# Antibody mutations against the molybdopterin synthase sulfur carrier subunit

The target was the molybdopterin synthase sulfur carrier subunit from Paracoccaceae: MVEINLWSGLRRLAGDQVVIPVTGSTVRAILDALVAAHPALAPVIKAGVSVSVNGEIVTDLNAPVAETDEVYLIQRIKGG

The starting Fv, with heavy (HC) and light (LC) chains each numbered sequentially, was: VH: QVQLQESGPGLVEPSGTLSLTCAVSGGSISDDSGWTWVRQTPGTGLEWIGEIHLKVGTFYNPSLKSRVTISVDKSKNQFSLKLSSVIAADTAAYYCARHDYRNGYFDYWGQGTLVTVSS VL: DIQMTQSPSSLSASVGDRVSITCRASQNIDLIVNWYQQKPGKAPKLLINADGELASGVPSRVSGSGSGTDFTLTISSLQSEDFATYYCQQGFVPLLTFGQGTKVEIK

In silico complex, binder last:
């Protein structure tokens, strides 16, 4: 399973979990699995999040994700 | 217990580059933390400059983004700030701090260093 | 980004007084507000986190409350060491922002 790491603001929407194991092999698949496991995250995911895979921001939802990858959700930083 | 200590020149000429280093002891720069620079003036209060988290990414305050670089030296257990093209308004106390990414707070701070931009 | 507005900017109080400092977020940030104390020439020090947990060495007279957009730091009986500047900080999103500070001065 892929472990998705959440930032502090999302904990309450995910049952106070900071690491969520999901099944999937692409960025899209793991985000879909995350929302299926924790439906309360759907509005935040739909509003737009950034995904970091192994310390690099990934914008391609079809990008591959391995079970050993370190995956973090990040709120998009738009402006100051 | 984690300790942070800023170092670097306290005086920088206008249009020069402000360069600071934060030494981390009692913990690893490679742990699951964000490594942050914050500055402060009496008029502006605390201003987040940016952060590097080796597992998440590097992030900058949009107002400073064109002039700021934050980097890590894993072998020295240190992270650094460079702020280019400095002006008088960049005169401030500069702090490094550790950000607990999952809880959203700064639990350890350096003692701060004053950097003055003056000729 | 999320703006944090503190009120008041300063207050004067005596030892033994109960003081309250408020912080308002520009959007719902759930519970994720942290409070810091700063004395002149020193770095900010975490006082209390979003879970209501006091940092090491912080006395029980310090407490935090609130949710959504409105948050309050309360010191139930001011002591001489409590005269300082206090900051709220939102921990809800990675571009972390601070309130402008509230200076607590001796009357």
């Amino acid at each position: 399973m892929v472990e998705i790491n959440l930032w502090s603001g999302l904990r309450r929407l995910a049952g106070d979990q900071v690491v969520i194991p999901v099944t999937g092999s692409t960025v899209r698949a793991i985000l879909d699995a995350l929302v299926a496991a924790h439906p309360a995250l759907a509005p935040v995911i739909k509003a737009g999040v950034s995904v970091s895979v192994n310390g690099e921001i990934v914008t391609d939802l079809n990008a591959p994700v391995a079970e050993t990858d370190e995956v973090y959700l990040i709120q998009r930083i738009k402006g100051g | 217990q984690v300790q942070l200590q800023e170092s670097g020149p306290g005086l920088v000429e206008p249009s020069g580059t402000l360069s600071l280093t934060c030494a981390v002891s009692g913990g690893s720069i490679s742990d699951d933390s964000g490594w942050t620079w914050v500055r402060q003036t009496p008029g502006t209060g605390l201003e987040w400059i940016g952060e590097i988290h080796l597992k998440v990414g590097t992030f900058y305050n949009p107002s400073l983004k064109s002039r700021v670089t934050i980097s890590v030296d894993k072998s020295k257990n240190q992270f650094s700030l460079k702020l280019s093209s400095v002006i008088a308004a960049d005169t401030a106390a500069y702090y490094c701090a550790r950000h607990d990414y999952r809880n959203g707070y700064f639990d350890y701070w350096g003692q701060g260093t004053l950097v003055t931009v003056s000729s | 980004d999320i703006q944090m507005t503190q009120s008041p900017s300063s207050l004067s109080a005596s030892v033994g007084d109960r003081v309250s400092i408020t912080c308002r977020a520009s959007q719902n940030i759930d519970l994720i507000v942290n409070w810091y104390q700063q004395k002149p020439g020193k770095a900010p020090k975490l006082l209390i986190n979003a879970d209501g947990e006091l940092a090491s060495g912080v006395p029980s007279r310090v407490s935090g409350s609130g949710s959504g957009t409105d948050f309050t730091l309360t010191i139930s009986s001011l002591q001489s060491e409590d005269f300082a500047t206090y900051y709220c900080q939102q921990g809800f999103v990675p571009l972390l922002t601070f309130g402008q500070g509230t200076k607590v001065e001796i009357k």

All structures and binding changes here were computed from modelled interfaces, not measured.

## HC R102Y

HC Arg102, in CDR-H3, hydrogen-bonded to target Asn5 and lay against Val18. Modelling judged the tyrosine mutant beneficial, and it became the working design. HC Tyr102 kept both contacts and also packed against Asn5, suggesting that a ring covered this strand surface better than a flexible chain.

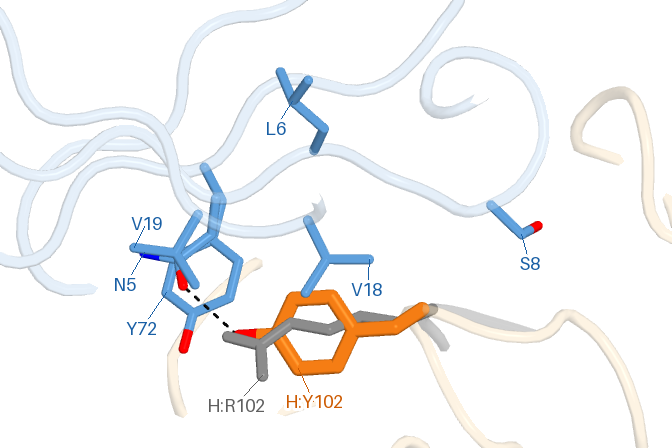
HC R102Y, with the old side chain gray, the new one orange, and target residues including Asn5 and Val18 blue. Dashes in these pictures mark polar contacts in a single prediction; the description keeps to bonds found in a majority of the models.

## LC I32L/L95I

LC Ile32 in CDR-L1 grazed target Ser8 and Arg11, while LC Leu95 in CDR-L3 rested on Ile77. The pair was predicted to worsen binding greatly. LC Leu32 reached Gly9 and LC Ile95 still met Ile77, although HC Asp32 lost its packing on Tyr72. These modest shifts hardly explained so large a penalty.

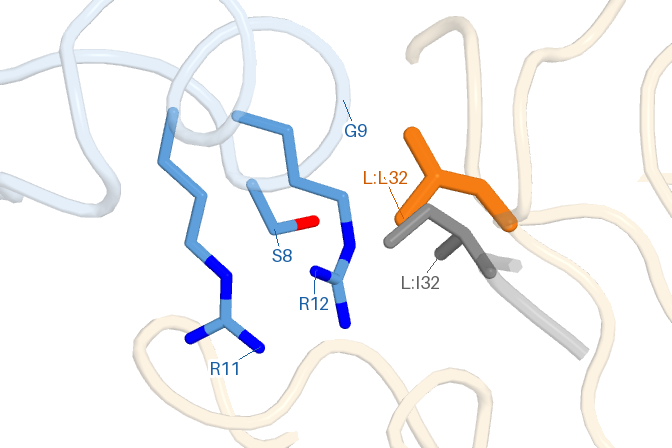
LC I32L near target Ser8, Gly9, Arg11 and Arg12.

## HC H53L

HC His53, in CDR-H2, only brushed target Tyr72. With leucine there, computed affinity fell sharply, and the complex could not be placed reliably. The histidine may have supported the loop's shape, but its contacts gave no clear explanation.

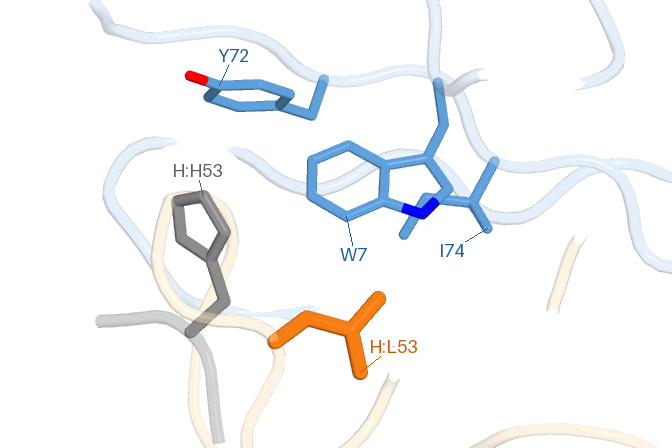
HC H53L near target Trp7, Tyr72 and Ile74.

## LC P94M

LC Pro94, in CDR-L3, sat against target Trp7, Ile74, Gln75 and Ile77. Introducing methionine improved predicted binding, and the mutation was carried forward. LC Met94 kept the Trp7 contact and formed a main-chain hydrogen bond with Gln75. Proline has no amide hydrogen and restricts the backbone, so replacing it plausibly let the loop pair with the target's tail.

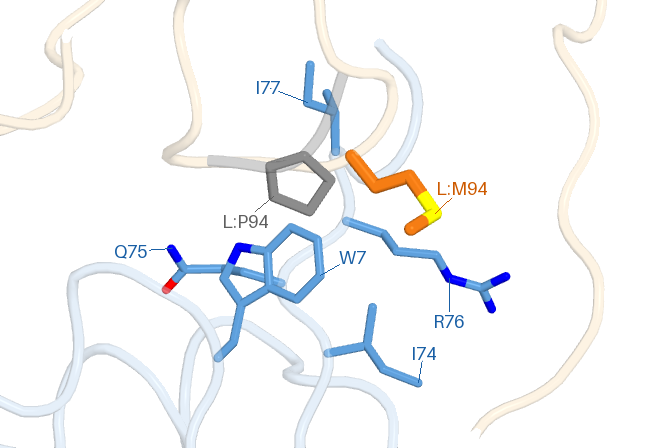
LC P94M beside target Trp7, Ile74, Gln75 and Ile77.

## HC V56E

HC Val56, in CDR-H2, packed against target Tyr72 and Ile74 and made a backbone hydrogen bond to Ser52. The glutamate mutant was expected to bind far more weakly than the working design. No trustworthy pose emerged, perhaps because a carboxylate is costly to bury against this hydrophobic patch.

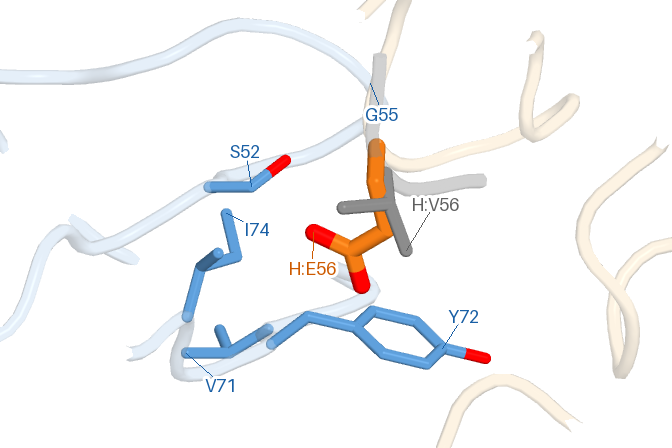
HC V56E laid onto the earlier design's pose, near target Ser52, Tyr72 and Ile74.

## HC Y101F/LC I32E

HC Tyr101, in CDR-H3, contacted target Leu6, Trp7 and Tyr72 and hydrogen-bonded to the backbones of Ser8 and Leu73. LC Ile32 now lay against Gly9. Predicted affinity rose, and both mutations entered the working design.

HC Phe101 gave up the Leu73 bond but added packing on Ile74, while LC Glu32 formed salt bridges with Arg11 and Arg12. Better nonpolar packing and charge pairing were both plausible causes, and this mutant could not separate them.

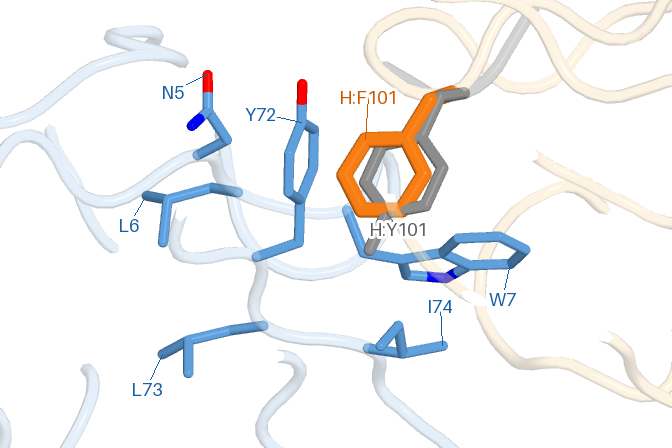
HC Y101F among target Leu6, Trp7, Tyr72, Leu73 and Ile74.

## HC F101L/N103D

HC Phe101 nestled among target Leu6, Trp7, Tyr72 and Ile74, and HC Asn103 hydrogen-bonded to Arg11. The double mutant came out strongly detrimental in the model. HC Leu101 no longer reached Leu6 or Ile74. HC Asp103 gained a salt bridge to Arg11, but LC Glu32 lost its own. The likely picture was an underfilled pocket, with one ion pair merely traded for another.

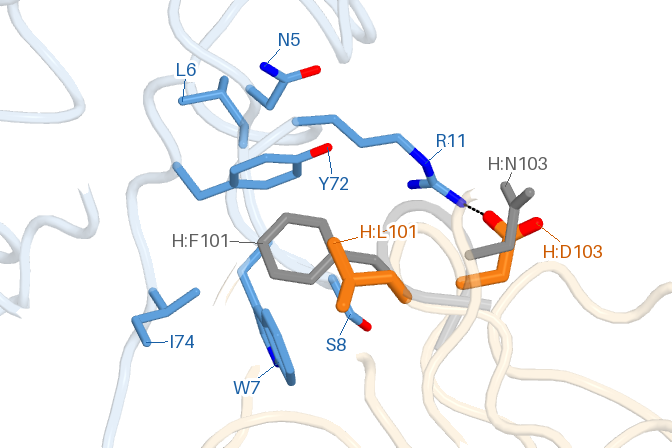
HC F101L/N103D near target Leu6, Trp7, Arg11, Tyr72 and Ile74.

## HC F101Y/LC L96Y

HC Phe101 and LC Leu96, in CDR-L3, both packed against target Trp7. Placing tyrosines at both lowered predicted affinity. HC Tyr101 regained the Leu73 bond but lost Ile74, while LC Tyr96 only skimmed Ser8. Both it and HC His99 were out of contact with Trp7, so poorer enclosure of the indole may have been the cost.

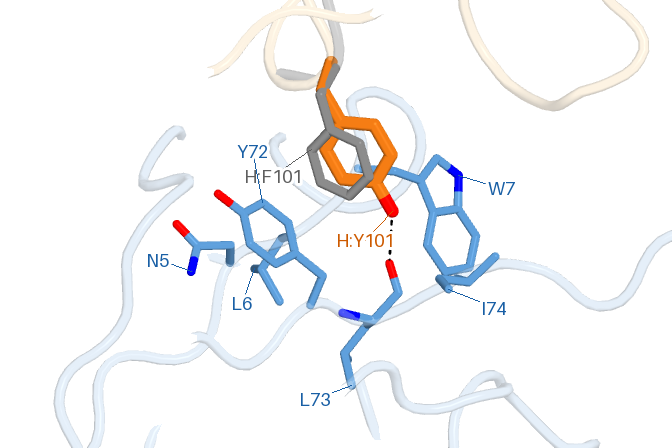
HC F101Y near target Trp7, Tyr72, Leu73 and Ile74.

## HC F101R

HC Phe101, in its pocket of target Leu6, Trp7, Tyr72 and Ile74, was next mutated alone. With arginine, modelled affinity dropped steeply. HC Arg101 hydrogen-bonded to Asn5 and the Leu6 backbone but stopped packing on Leu6 and Ile74, and HC Tyr102 lost Asn5 and Val19. The new polar bonds apparently could not repay the lost packing and the disturbed neighbor.

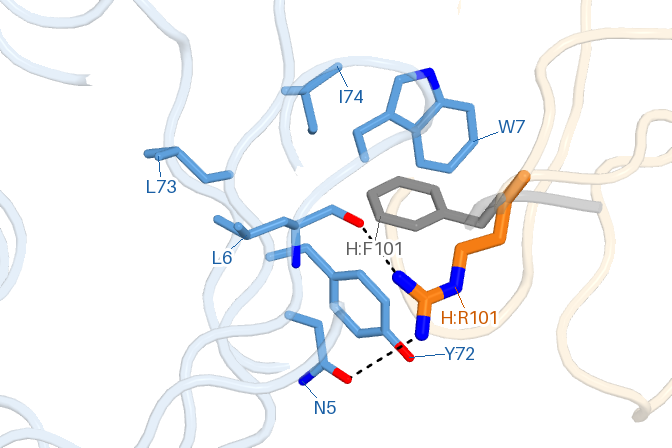
HC F101R near target Asn5, Leu6, Trp7 and Ile74.

## LC E32L/M94I

LC Glu32 paired with target Arg11 and Arg12. LC Met94 by now touched Trp7, Ile74 and Arg76, with main-chain bonds to Gln75 and Ile77. Mutating both weakened predicted binding. LC Leu32 offered only a Gly9 contact, and LC Ile94 kept the main-chain bonds but missed Ile74. The lost salt bridges were a likely cause, though either mutation could have contributed.

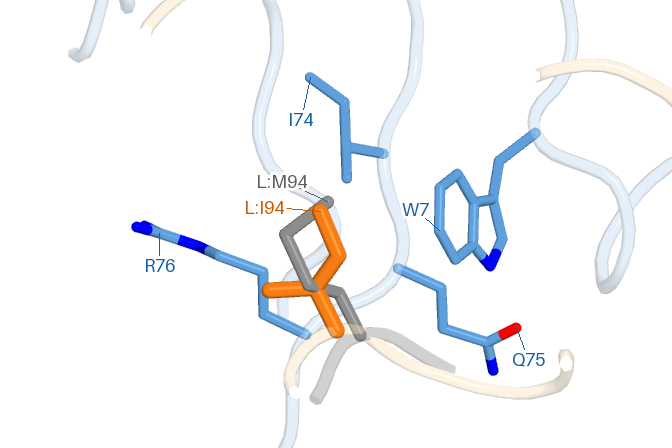
LC M94I beside target Trp7, Ile74, Gln75 and Arg76.

## HC G57L

HC Gly57, in CDR-H2, made only glancing contact with target Gly55. The leucine mutant was expected to fall short of the working design. HC Leu57 packed on target Ile57, but HC Phe59 lost that same contact, and CDR-L3 loosened at Ile74 and Gln75. The added bulk seemed to displace existing packing.

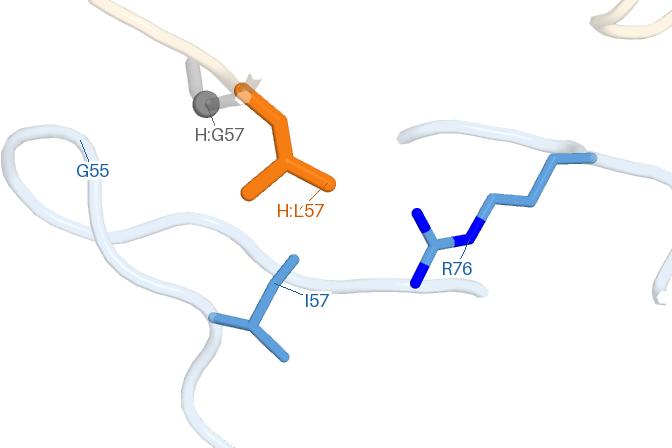
HC G57L near target Gly55, Ile57 and Arg76.

## HC F101Y/LC D30W

HC Phe101 occupied the pocket beside target Trp7 and Ile74, and LC Asp30, in CDR-L1, lay against Arg12. Predicted affinity for the double mutant went down. HC Tyr101 again exchanged Ile74 for the Leu73 bond, LC Trp30 found no lasting partner, and LC Glu32 lost its bridge to Arg11. Removing an acid near the arginines may have hurt, but the tyrosine's share remained unresolved.

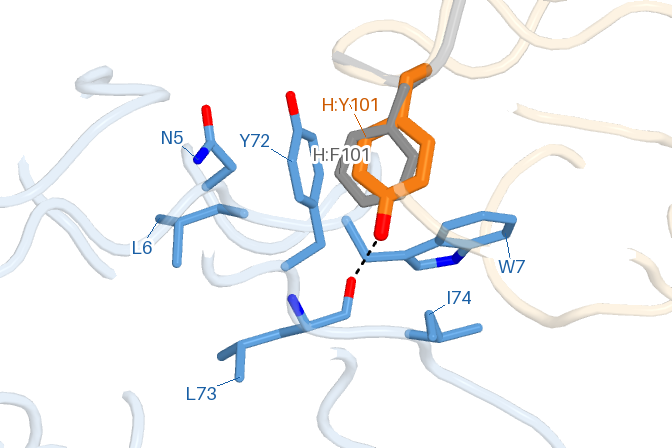
HC F101Y beside target Leu6, Trp7, Leu73 and Ile74.

## LC V93Y

LC Val93, in CDR-L3, rested on target Gln75 and Ile77. Tyrosine proved essentially inconsequential in the model and was not kept. The ring added Arg76, while HC Asn103 and LC Glu32 lost their bonds to Arg11 and LC Asp30 left Arg12. Gains and losses may have cancelled.

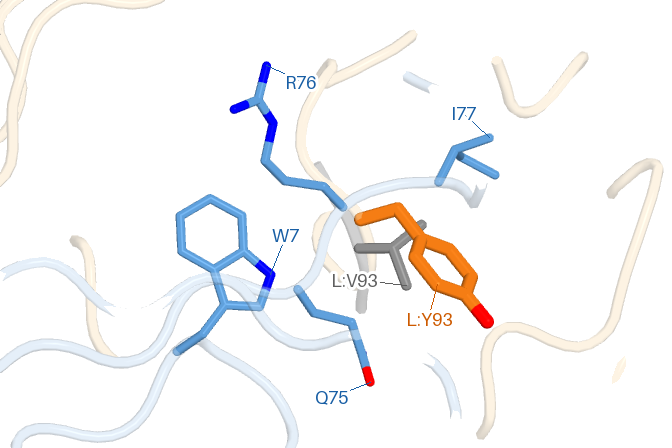
LC V93Y along target Gln75, Arg76 and Ile77.

## LC L31Q

LC Leu31, in CDR-L1, leaned on target Arg12. Glutamine left predicted binding about where it was, and the leucine stayed. LC Gln31 made the same contact, suggesting that this position did not need a hydrophobic tip.

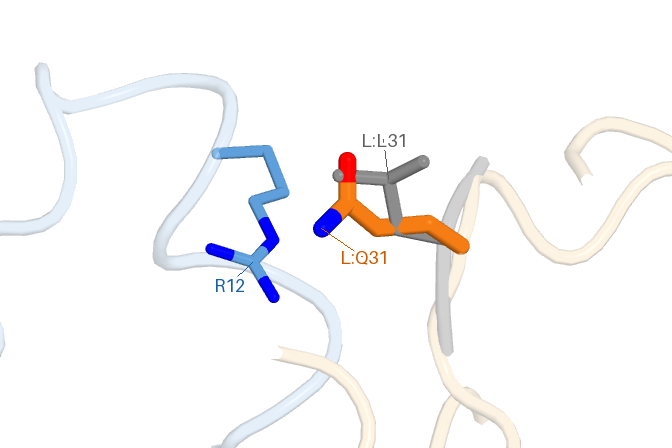
LC L31Q next to target Arg12.

## HC K55E/LC V93T

HC Lys55, in CDR-H2, formed a salt bridge with target Glu70, packed on Tyr72 and shared a main-chain bond with Gly55. LC Val93 touched Gln75 and Ile77. Under the two mutations, computed affinity fell heavily. HC Glu55 placed a negative charge beside Glu70, LC Thr93 lost Ile77, and CDR-L3 lost backbone bonds to Gln75. Repulsion was the obvious suspect, although it was not isolated.

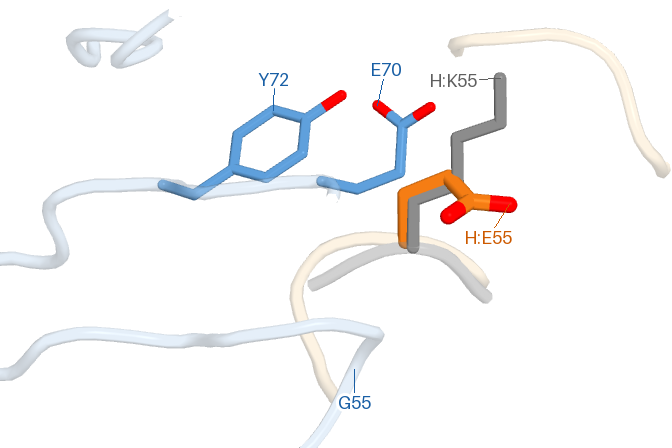
HC K55E near target Gly55, Glu70 and Tyr72.

## HC Y102E

HC Tyr102 hydrogen-bonded to target Asn5 and covered Asn5, Val18 and Val19. When glutamate replaced it, predicted binding was greatly weakened. HC Glu102 retained only Val18, and HC Phe101 lost Leu6. A charged group was probably a poor substitute for a ring over these valines.

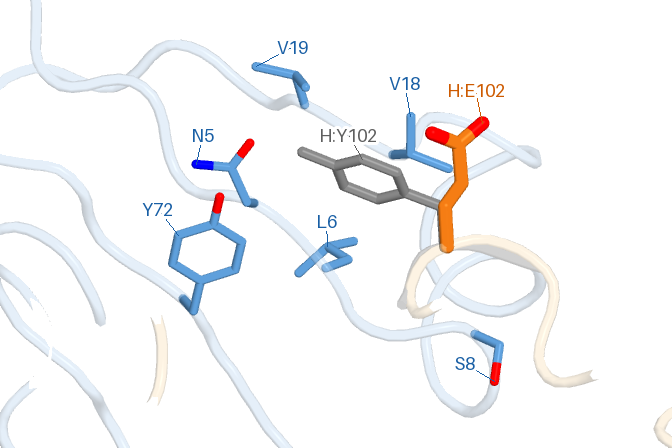
HC Y102E near target Asn5, Leu6, Val18 and Val19.

## HC Y102T

The same HC Tyr102, spanning target Asn5, Val18 and Val19, was then changed to threonine. This mutant was expected to bind less well than the working design. HC Thr102 kept Val18 and made a backbone hydrogen bond to Arg11, while HC Asn103 lost its bond there. Threonine seemed too short to reach Asn5 or Val19, though its neutrality may explain why it cost less than glutamate.

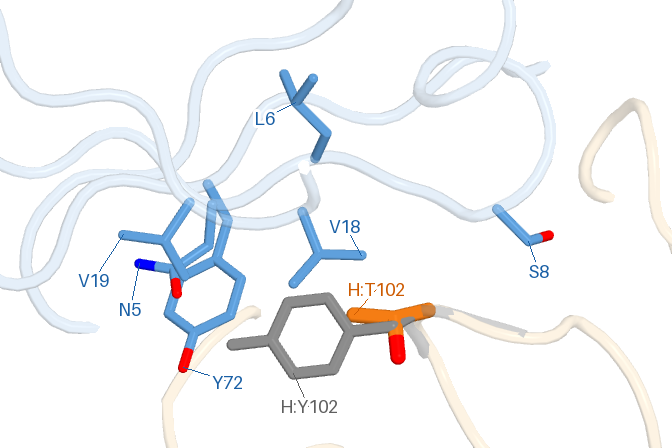
HC Y102T near target Asn5, Val18 and Val19.

## LC E32W

LC Glu32 bridged target Arg11 and Arg12. With tryptophan, predicted affinity declined. LC Trp32 spread over Ser8, Gly9 and both arginines, and LC Asp30 gained a salt bridge to Arg12, but the glutamate's bridges disappeared, as did that from LC Asp51 to Arg12. This single mutation suggested that charge pairing mattered more here than contact area.

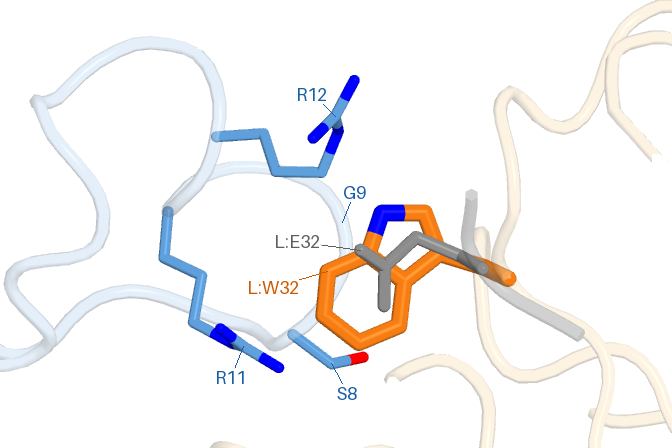
LC E32W against target Ser8, Gly9, Arg11 and Arg12.

## The final design

The best design combined HC Y101F/R102Y with LC I32E/P94M. It had a confidently modelled interface and was predicted to bind far better than the starting Fv.

Its sequence was: VH: QVQLQESGPGLVEPSGTLSLTCAVSGGSISDDSGWTWVRQTPGTGLEWIGEIHLKVGTFYNPSLKSRVTISVDKSKNQFSLKLSSVIAADTAAYYCARHDFYNGYFDYWGQGTLVTVSS VL: DIQMTQSPSSLSASVGDRVSITCRASQNIDLEVNWYQQKPGKAPKLLINADGELASGVPSRVSGSGSGTDFTLTISSLQSEDFATYYCQQGFVMLLTFGQGTKVEIK

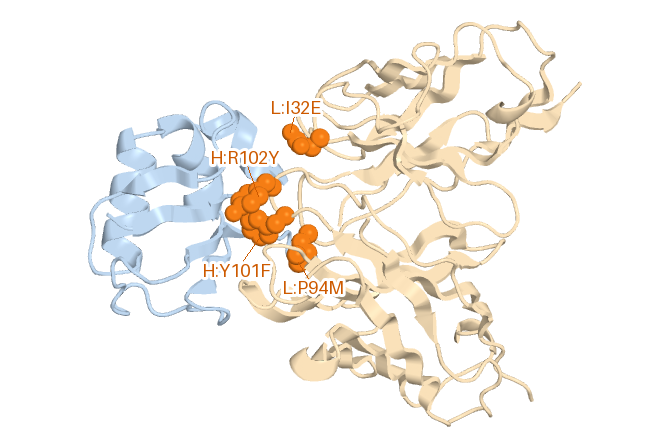
The final complex, with the target pale blue, the Fv pale orange, and side chains that differ from the start as orange spheres.

## What the target wanted

The predictions favored two aromatic residues in CDR-H3: HC Phe101 among target Leu6, Trp7, Tyr72 and Ile74, and HC Tyr102 across Asn5, Val18 and Val19. In CDR-L3 they favored LC Met94, with a backbone free to pair with target Gln75 and Ile77, and keeping LC Leu96 against Trp7.

Around this core, the model preferred complementary charges, with LC Glu32 facing target Arg11 and Arg12 and, less certainly, HC Lys55 facing Glu70. LC positions 31 and 93 each tolerated a quite different side chain.

The predictions argued against glutamate at HC 56 or 102, arginine at HC 101, leucine in place of HC His53 or Gly57, and tryptophan at LC 32. New contacts generally brought no predicted gain when they displaced existing packing or salt bridges.